# Side-chain changes in a minibinder against a Panagrolaimidae exosome component

The target was the exosome complex component N-terminal domain-containing protein from Panagrolaimidae.

Target sequence: MPRSAKKSTKEKKKTCIPGDRLFNSSDGYRSGFGTYEERGSIIASLHGYVCVKETGSGGDGKENEKIVEIQQSEEGKKYITPVVGTIATARVVSITQRLAKCSIFCVEDSVLPCEFSATLRKEDMKDADYSKIIVWEYVKPGDIILARILGVGDIQTAYILSIAEDELGVVSALGENGERLVRHTLTSVKSPISDYQELRKVAQIPILNK

Starting minibinder sequence: SREEEKQALKREVARLVKRQSEPLLKYFEGELANETSPKEREELRRAIAAIKEIAKEEYEQGMEAVDEIFS

Predicted structure:
Amino acid sequence: MPRSAKKSTKEKKKTCIPGDRLFNSSDGYRSGFGTYEERGSIIASLHGYVCVKETGSGGDGKENEKIVEIQQSEEGKKYITPVVGTIATARVVSITQRLAKCSIFCVEDSVLPCEFSATLRKEDMKDADYSKIIVWEYVKPGDIILARILGVGDIQTAYILSIAEDELGVVSALGENGERLVRHTLTSVKSPISDYQELRKVAQIPILNK
Amino acid sequence: SREEEKQALKREVARLVKRQSEPLLKYFEGELANETSPKEREELRRAIAAIKEIAKEEYEQGMEAVDEIFS
């Protein structure tokens, strides 16, 4: 019994990378989230799972009843790439005297299937005279931060972050002693089991912090 | 109305507490699922427990603070 033809219909999910040609728009496909249309083809702009959604089943006469989207999760949730103006959760990878290199793993409420490179610049750590900022008093490698995405930088779509807003900053810290430290004051984190503390710019909940 | 303002602020407090805690919990729970060292697993469990306790405390304190503002 020949079985080669049915393999294509049983595939659990189809993945893509940026630049993949997914469909022809002449076949009724329209670009949606994570795709763009170029010269009659629907092209992926994100890494993820290819999903086709039918939106015109109501028969109102609208064009393109098949919208092609890229999802970061098979559960049907819409996971997005980083978007300018939104809040990202990121891990601090390394620091210098002028910046922190970060990796975005979550945007708003969505955990991303891929991590995205980002930069937190010294001038974006406080909404004040940043010439006096000492980077390691604000963030350190291994920290998890909440940050706003300001834009896209030059190097391979690296994102630019800010923690200058009071509600943004460190939410979990990796201490120099190897311990995972938790929020303590507006400017410090501490061990959950001892008096050990370190300086950080801590993300605030304004009504709780005077 | 004033009651609508109070409830909106409570929703905002809840949103902020969740925004800080949920991605962090998902991150560390993922790390725990993949960690095999008993020492590292215990440190991850302690971190996860602390995050949950802090989130609960901040939520409760935030709701009380809103009630006081509108009292």

All structures were generated by computer, and all effects on binding were predicted from them rather than measured.

## Trial 1: E58D

The change E58D, in the binder's second helix, was predicted to stabilize the complex and became the new baseline. Like glutamate, aspartate formed a salt bridge with target R183 and lay against target I205 and L208. The shorter side chain may hold its charge in place with less loss of freedom, but the unchanged partners left the gain unexplained.

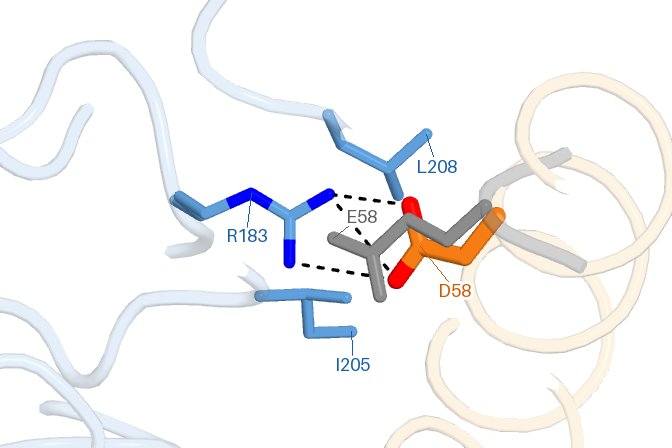
E58D beside target R183, I205 and L208, with the old side chain in gray, the new one in orange and target residues in blue. These views use one predicted model apiece and draw its polar contacts as dashes; the discussion ignores those that don't recur across predictions.

## Trial 2: E12R/E43D

With E12R/E43D, the design outperformed the baseline in silico, and both changes were kept. Neither glutamate had held a steady contact. On the first helix, R12 now formed a salt bridge with target E167. On the second, D43 hydrogen-bonded to the backbone of target R180 and rested against target E179 despite their like charges. Either new polar interaction could have contributed, and this trial did not separate them.

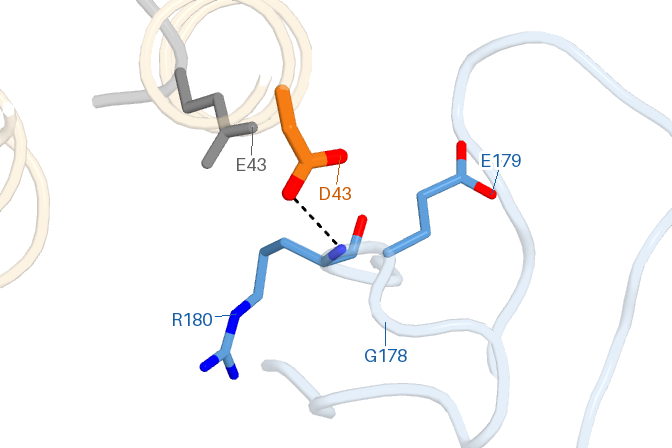
E43D with target G178, E179 and R180.

## Trial 3: P23I/L24D

For P23I/L24D, in the first helix, the predicted effect was strongly negative, and the pair was discarded. P23 had sat against target T89 and C106, whereas isoleucine met target I144. L24 had covered target I144, V171 and S172; aspartate instead hydrogen-bonded to S172 and touched target V182. The binder shifted, and its Y27 left target F105. Placing a charge on a largely hydrophobic surface was a plausible cost, although removing proline may also have reshaped the helix.

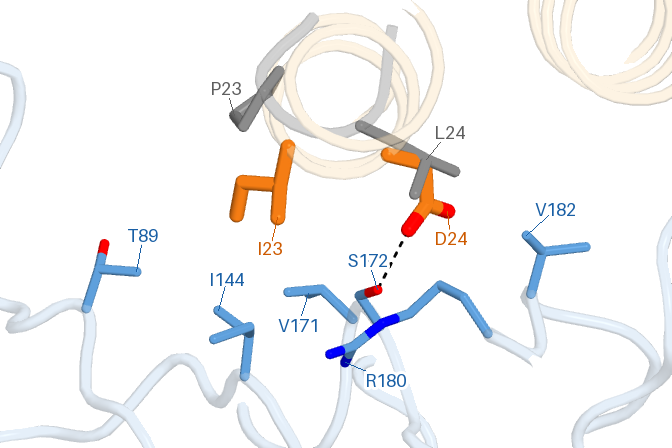
P23I/L24D with target T89, I144, V171, S172, R180 and V182, the old binder overlaid on the new pose.

## Trial 4: V66W

V66W, near the end of the second helix, underperformed in silico and was dropped. Valine had only grazed target I207. Tryptophan made fuller contact, but binder A65 and I69 lost theirs with that same residue. The large ring seemed to displace existing packing instead of adding to it.

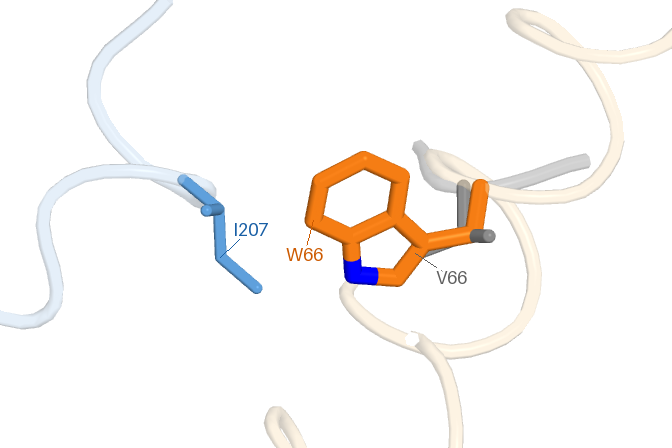
V66W next to target I207.

## Trial 5: R19N

R19N left predicted binding about the same, so arginine stayed. From the first helix, R19 had lain across target I87 and L146 and formed a salt bridge with target E167. Asparagine merely brushed target E108 and L146. Meanwhile, binder Q20 gained a hydrogen bond to the backbone of target Q204, and binder R46 reached target P192. Either these compensated or the arginine had contributed little.

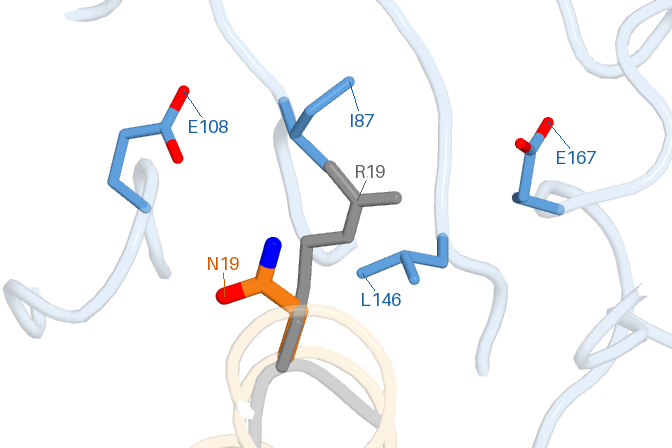
R19N among target I87, E108, L146 and E167.

## Trial 6: F28Y

The first-helix change F28Y had a positive predicted effect and joined the baseline. Phenylalanine had contacted target S172 and R180. Tyrosine kept both, reached target I144 and added a hydrogen bond to S172. Binder E31, E40 and D43 also gained salt bridges with R180. A ring carrying a hydroxyl probably suited this partly hydrophobic, partly polar site, though some benefit may have come from the rearrangement around R180.

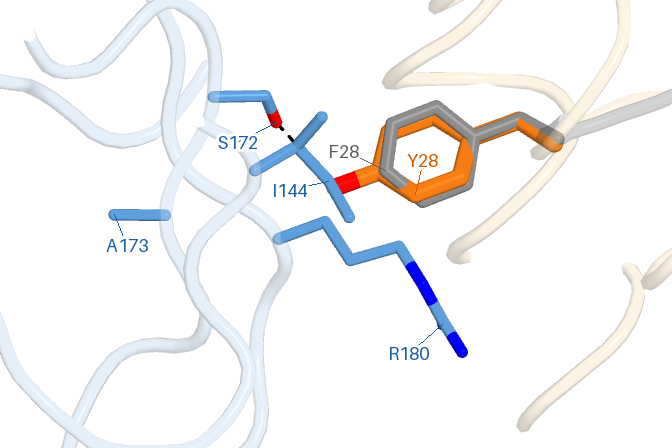
F28Y with target I144, S172, A173 and R180.

## Trial 7: L16N/Q20Y

Together, L16N/Q20Y were predicted to destabilize the complex severely, and neither was retained. On the first helix, L16 had contacted target E167 and I205, while asparagine met only target P206. Q20 had fitted among target L146, V171, A203 and I205, hydrogen-bonding to target R183 and the A203 backbone. Tyrosine lay against V171, R183 and I205 but made neither bond. The penalty could have reflected the loss of glutamine's bonds, leucine's hydrophobic surface or both.

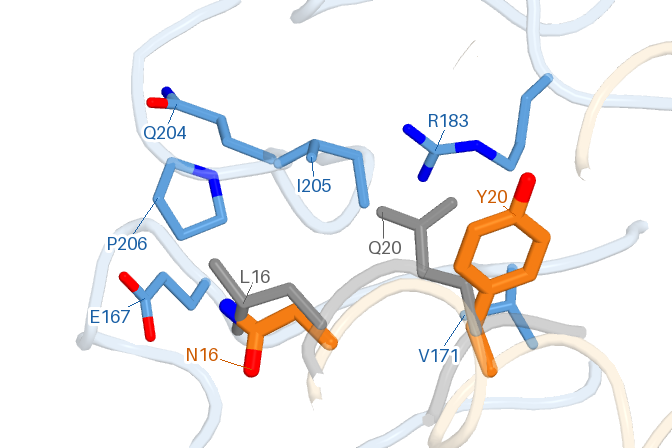
L16N/Q20Y with target E167, V171, R183, Q204, I205 and P206, the old binder superimposed on the new pose.

## Trial 8: R12H

R12H performed about as well as the baseline in silico and was not adopted. Arginine's salt bridge with target E167 gave way to a marginal histidine contact. The bridge therefore appeared dispensable, which suggested, without proving, that E43D had mattered more in trial 2.

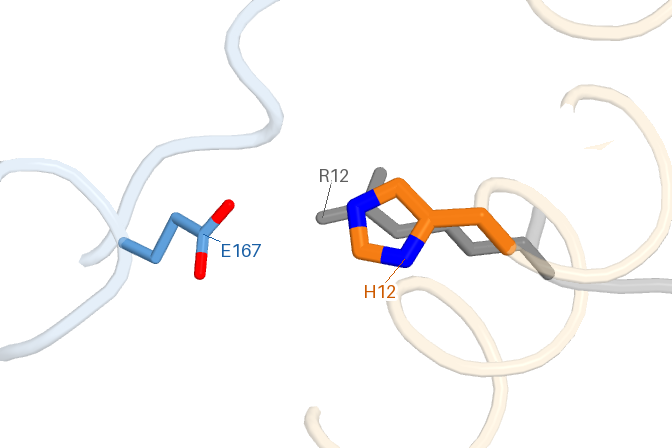
R12H beside target E167.

## Trial 9: D43G/V66A

The predicted effect of D43G/V66A was negative, and the baseline stood. Glycine lost the contact with target E179, along with the salt bridge and backbone hydrogen bond to target R180. Alanine at position 66 skimmed target I207 much as valine had. Position 43 was thus the likelier cause, especially as glycine tends to weaken helices, but neither change was tested alone.

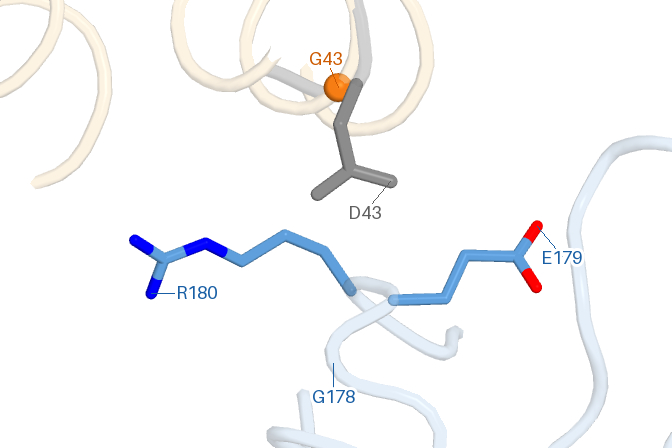
D43G with target G178, E179 and R180.

## Trial 10: R19N

R19N, now tried on the baseline containing Y28, was again neutral in silico and was set aside. Asparagine kept arginine's contact with target L146 but not with target I87. Binder Q20 moved its backbone hydrogen bond from target A203 to target E167, and both it and binder L16 lost contact with target I205. This region evidently tolerated some rearrangement in the models.

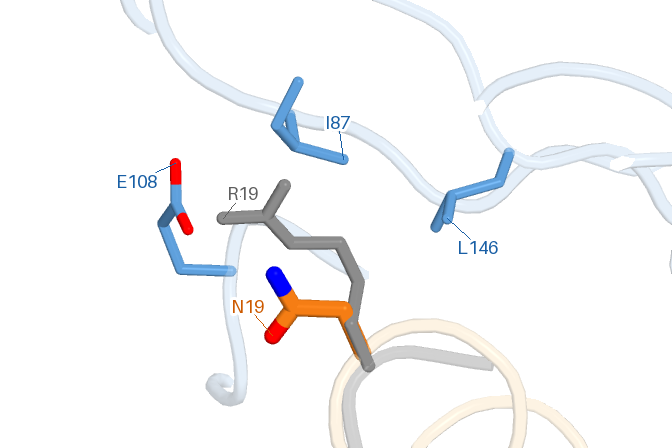
R19N near target I87, E108 and L146.

## Trial 11: E31D

E31D, late in the first helix, had no clear predicted effect, and glutamate remained. Both acids formed a salt bridge with target R180, so side-chain length seemed unimportant here.

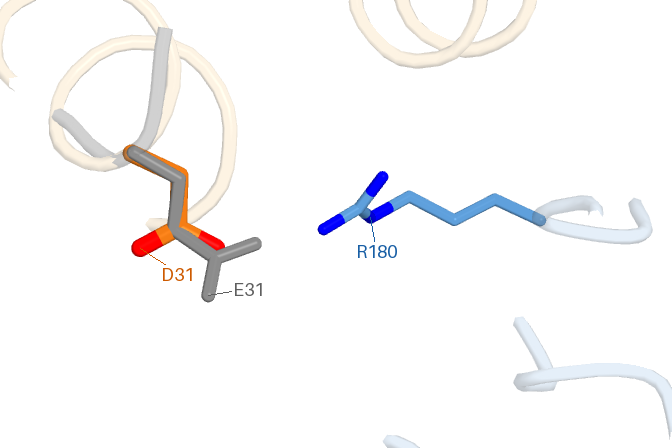
E31D beside target R180.

## Trial 12: A47N

A47N underperformed by a wide margin in silico and was rejected. On the second helix, alanine had sat directly against target R180, whereas asparagine found no lasting partner. Binder E31 and E40 lost their salt bridges with R180, and binder Y28 parted from target I144. A larger, polar side chain probably could not fit where the methyl group had, disturbing the surrounding interface.

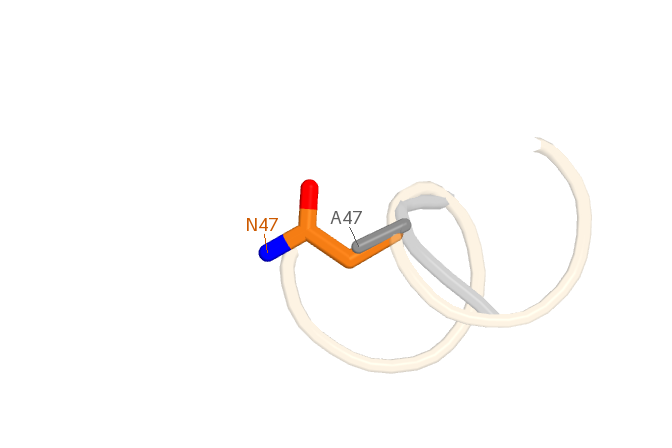
A47N with the old binder overlaid on the new pose and no target residue near enough to be drawn.

## Trial 13: A65F

With A65F, predicted stability was essentially unchanged, and the baseline kept alanine. Both side chains contacted target I207 from the second helix, and elsewhere binder L16 lost touch with target E167. There appeared to be room for a ring, but no reward for it.

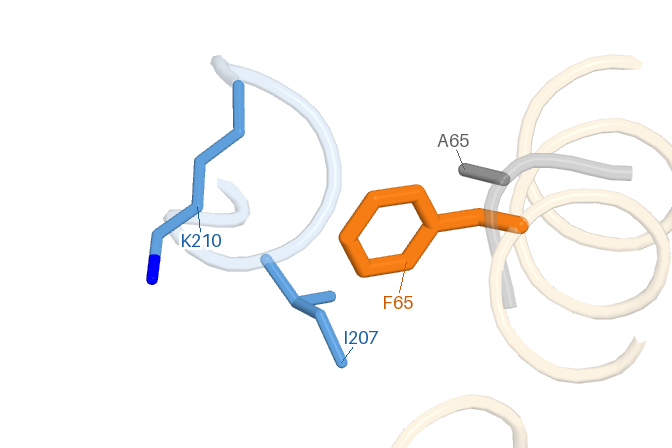
A65F with target I207 and K210.

## Trial 14: D58G

D58G was predicted to destabilize the complex greatly and was not carried forward. Glycine gave up the salt bridge with target R183 and scarcely reached target I205 and L208, and the binder shifted. Binder L16 and Q20 also left I205, and Q20 lost its bond to target A203, but those losses had been tolerated in trial 10. The likelier causes were therefore the missing aspartate contacts and glycine's flexibility within the helix.

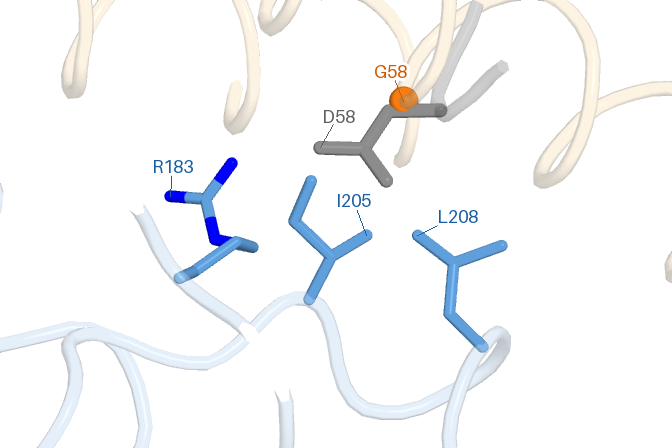
D58G with target R183, I205 and L208.

## Trial 15: Q61H

Q61H roughly matched the baseline in silico and was not kept. Glutamine and histidine each made only a glancing contact with target L208, consistent with a second-helix position at the margin of the interface.

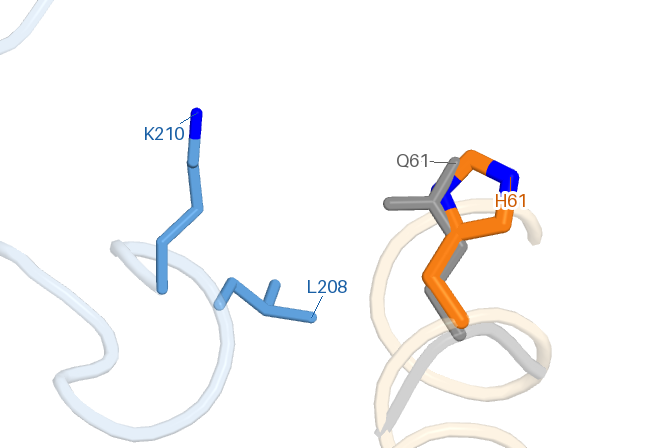
Q61H near target L208 and K210.

## Trial 16: L16E/I51T

L16E/I51T had a large negative predicted effect, leaving the baseline as it was. Glutamate at position 16 exchanged target I205 for P206 and remained beside the acidic target E167. On the second helix, threonine lost isoleucine's contact with target V182. Binder Y27 also lost a hydrogen bond to target R91, and binder Y28 no longer rested against target I144 and S172. Both changes made a hydrophobic contact residue more polar, and either could have loosened the fit.

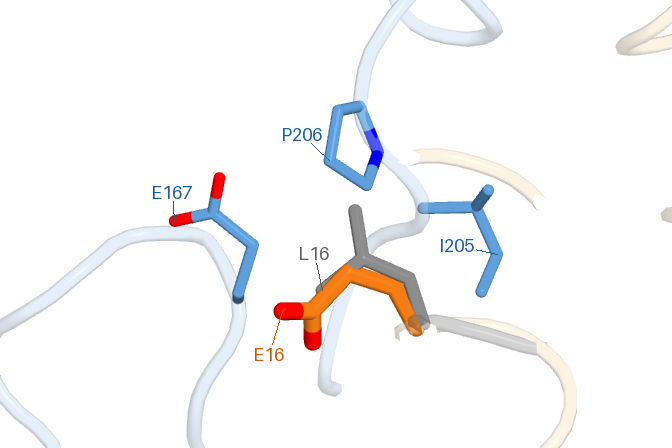
L16E with target E167, I205 and P206.

## Trial 17: E31W

For E31W the predicted effect was negligible, and glutamate was retained. Tryptophan replaced the salt bridge to target R180 with packing against R180 and target P2. That packing may have offset the loss, or this particular bridge may have been worth little.

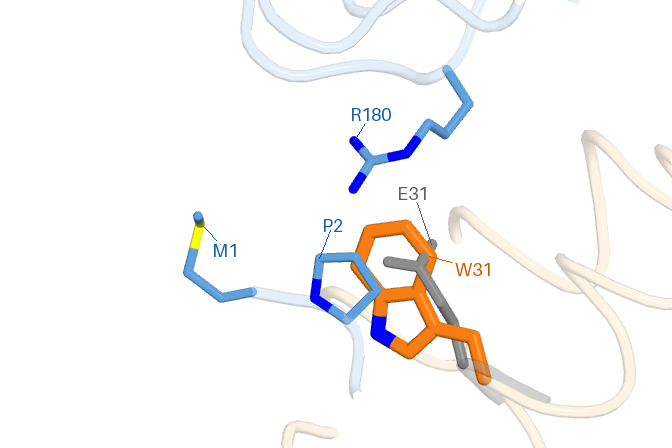
E31W with target M1, P2 and R180.

## The combined changes: E12R/F28Y/E43D/E58D

The best design was the baseline reached in trial 6. It carried E12R/F28Y/E43D/E58D, far outperformed the starting design in silico and had a confidently predicted interface.

Final sequence: SREEEKQALKRRVARLVKRQSEPLLKYYEGELANETSPKEREDLRRAIAAIKEIAKEDYEQGMEAVDEIFS

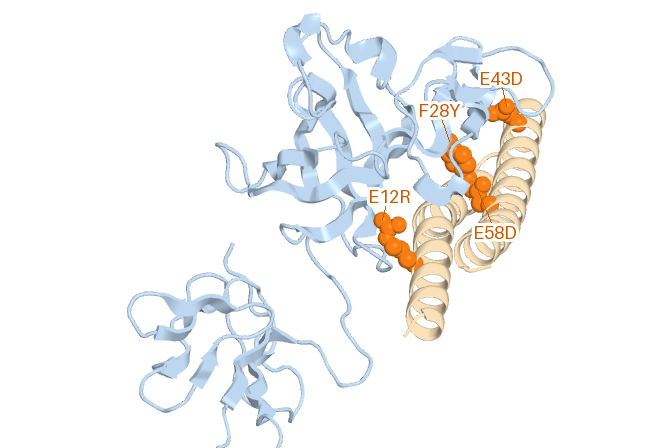
The whole final complex, with the target in pale blue, the binder in pale orange and the side chains of E12R/F28Y/E43D/E58D as orange spheres.

## What the predictions favored

Along the binder's first helix, the predictions favored hydrophobic packing combined with well-placed hydrogen bonds. L16 met target I205, P23 met target T89 and C106, and L24 covered target I144 and V171, while Q20 bonded to target R183 and A203. These binder residues were changed only in pairs, so their separate contributions remained uncertain. At position 28, tyrosine was preferred to phenylalanine, plausibly because it could bond to target S172.

On the second helix, the favored residues complemented two target arginines. Opposite R183, position 58 did best with aspartate, less well with glutamate and poorly with glycine. Against R180, position 47 favored the small alanine, and paired trials gave weaker support to aspartate at 43. Hydrophobic I51 against target V182 likewise had only paired evidence.

Binder positions 12, 19, 31, 61 and 65 tolerated the single changes tried, even some that removed a salt bridge. The predictions argued against polar or charged replacements at the hydrophobic positions 16, 24 and 51, losing the hydrogen bonds of Q20, glycine in place of the aspartates at 43 and 58, a larger polar residue at 47, and tryptophan's bulk at 66.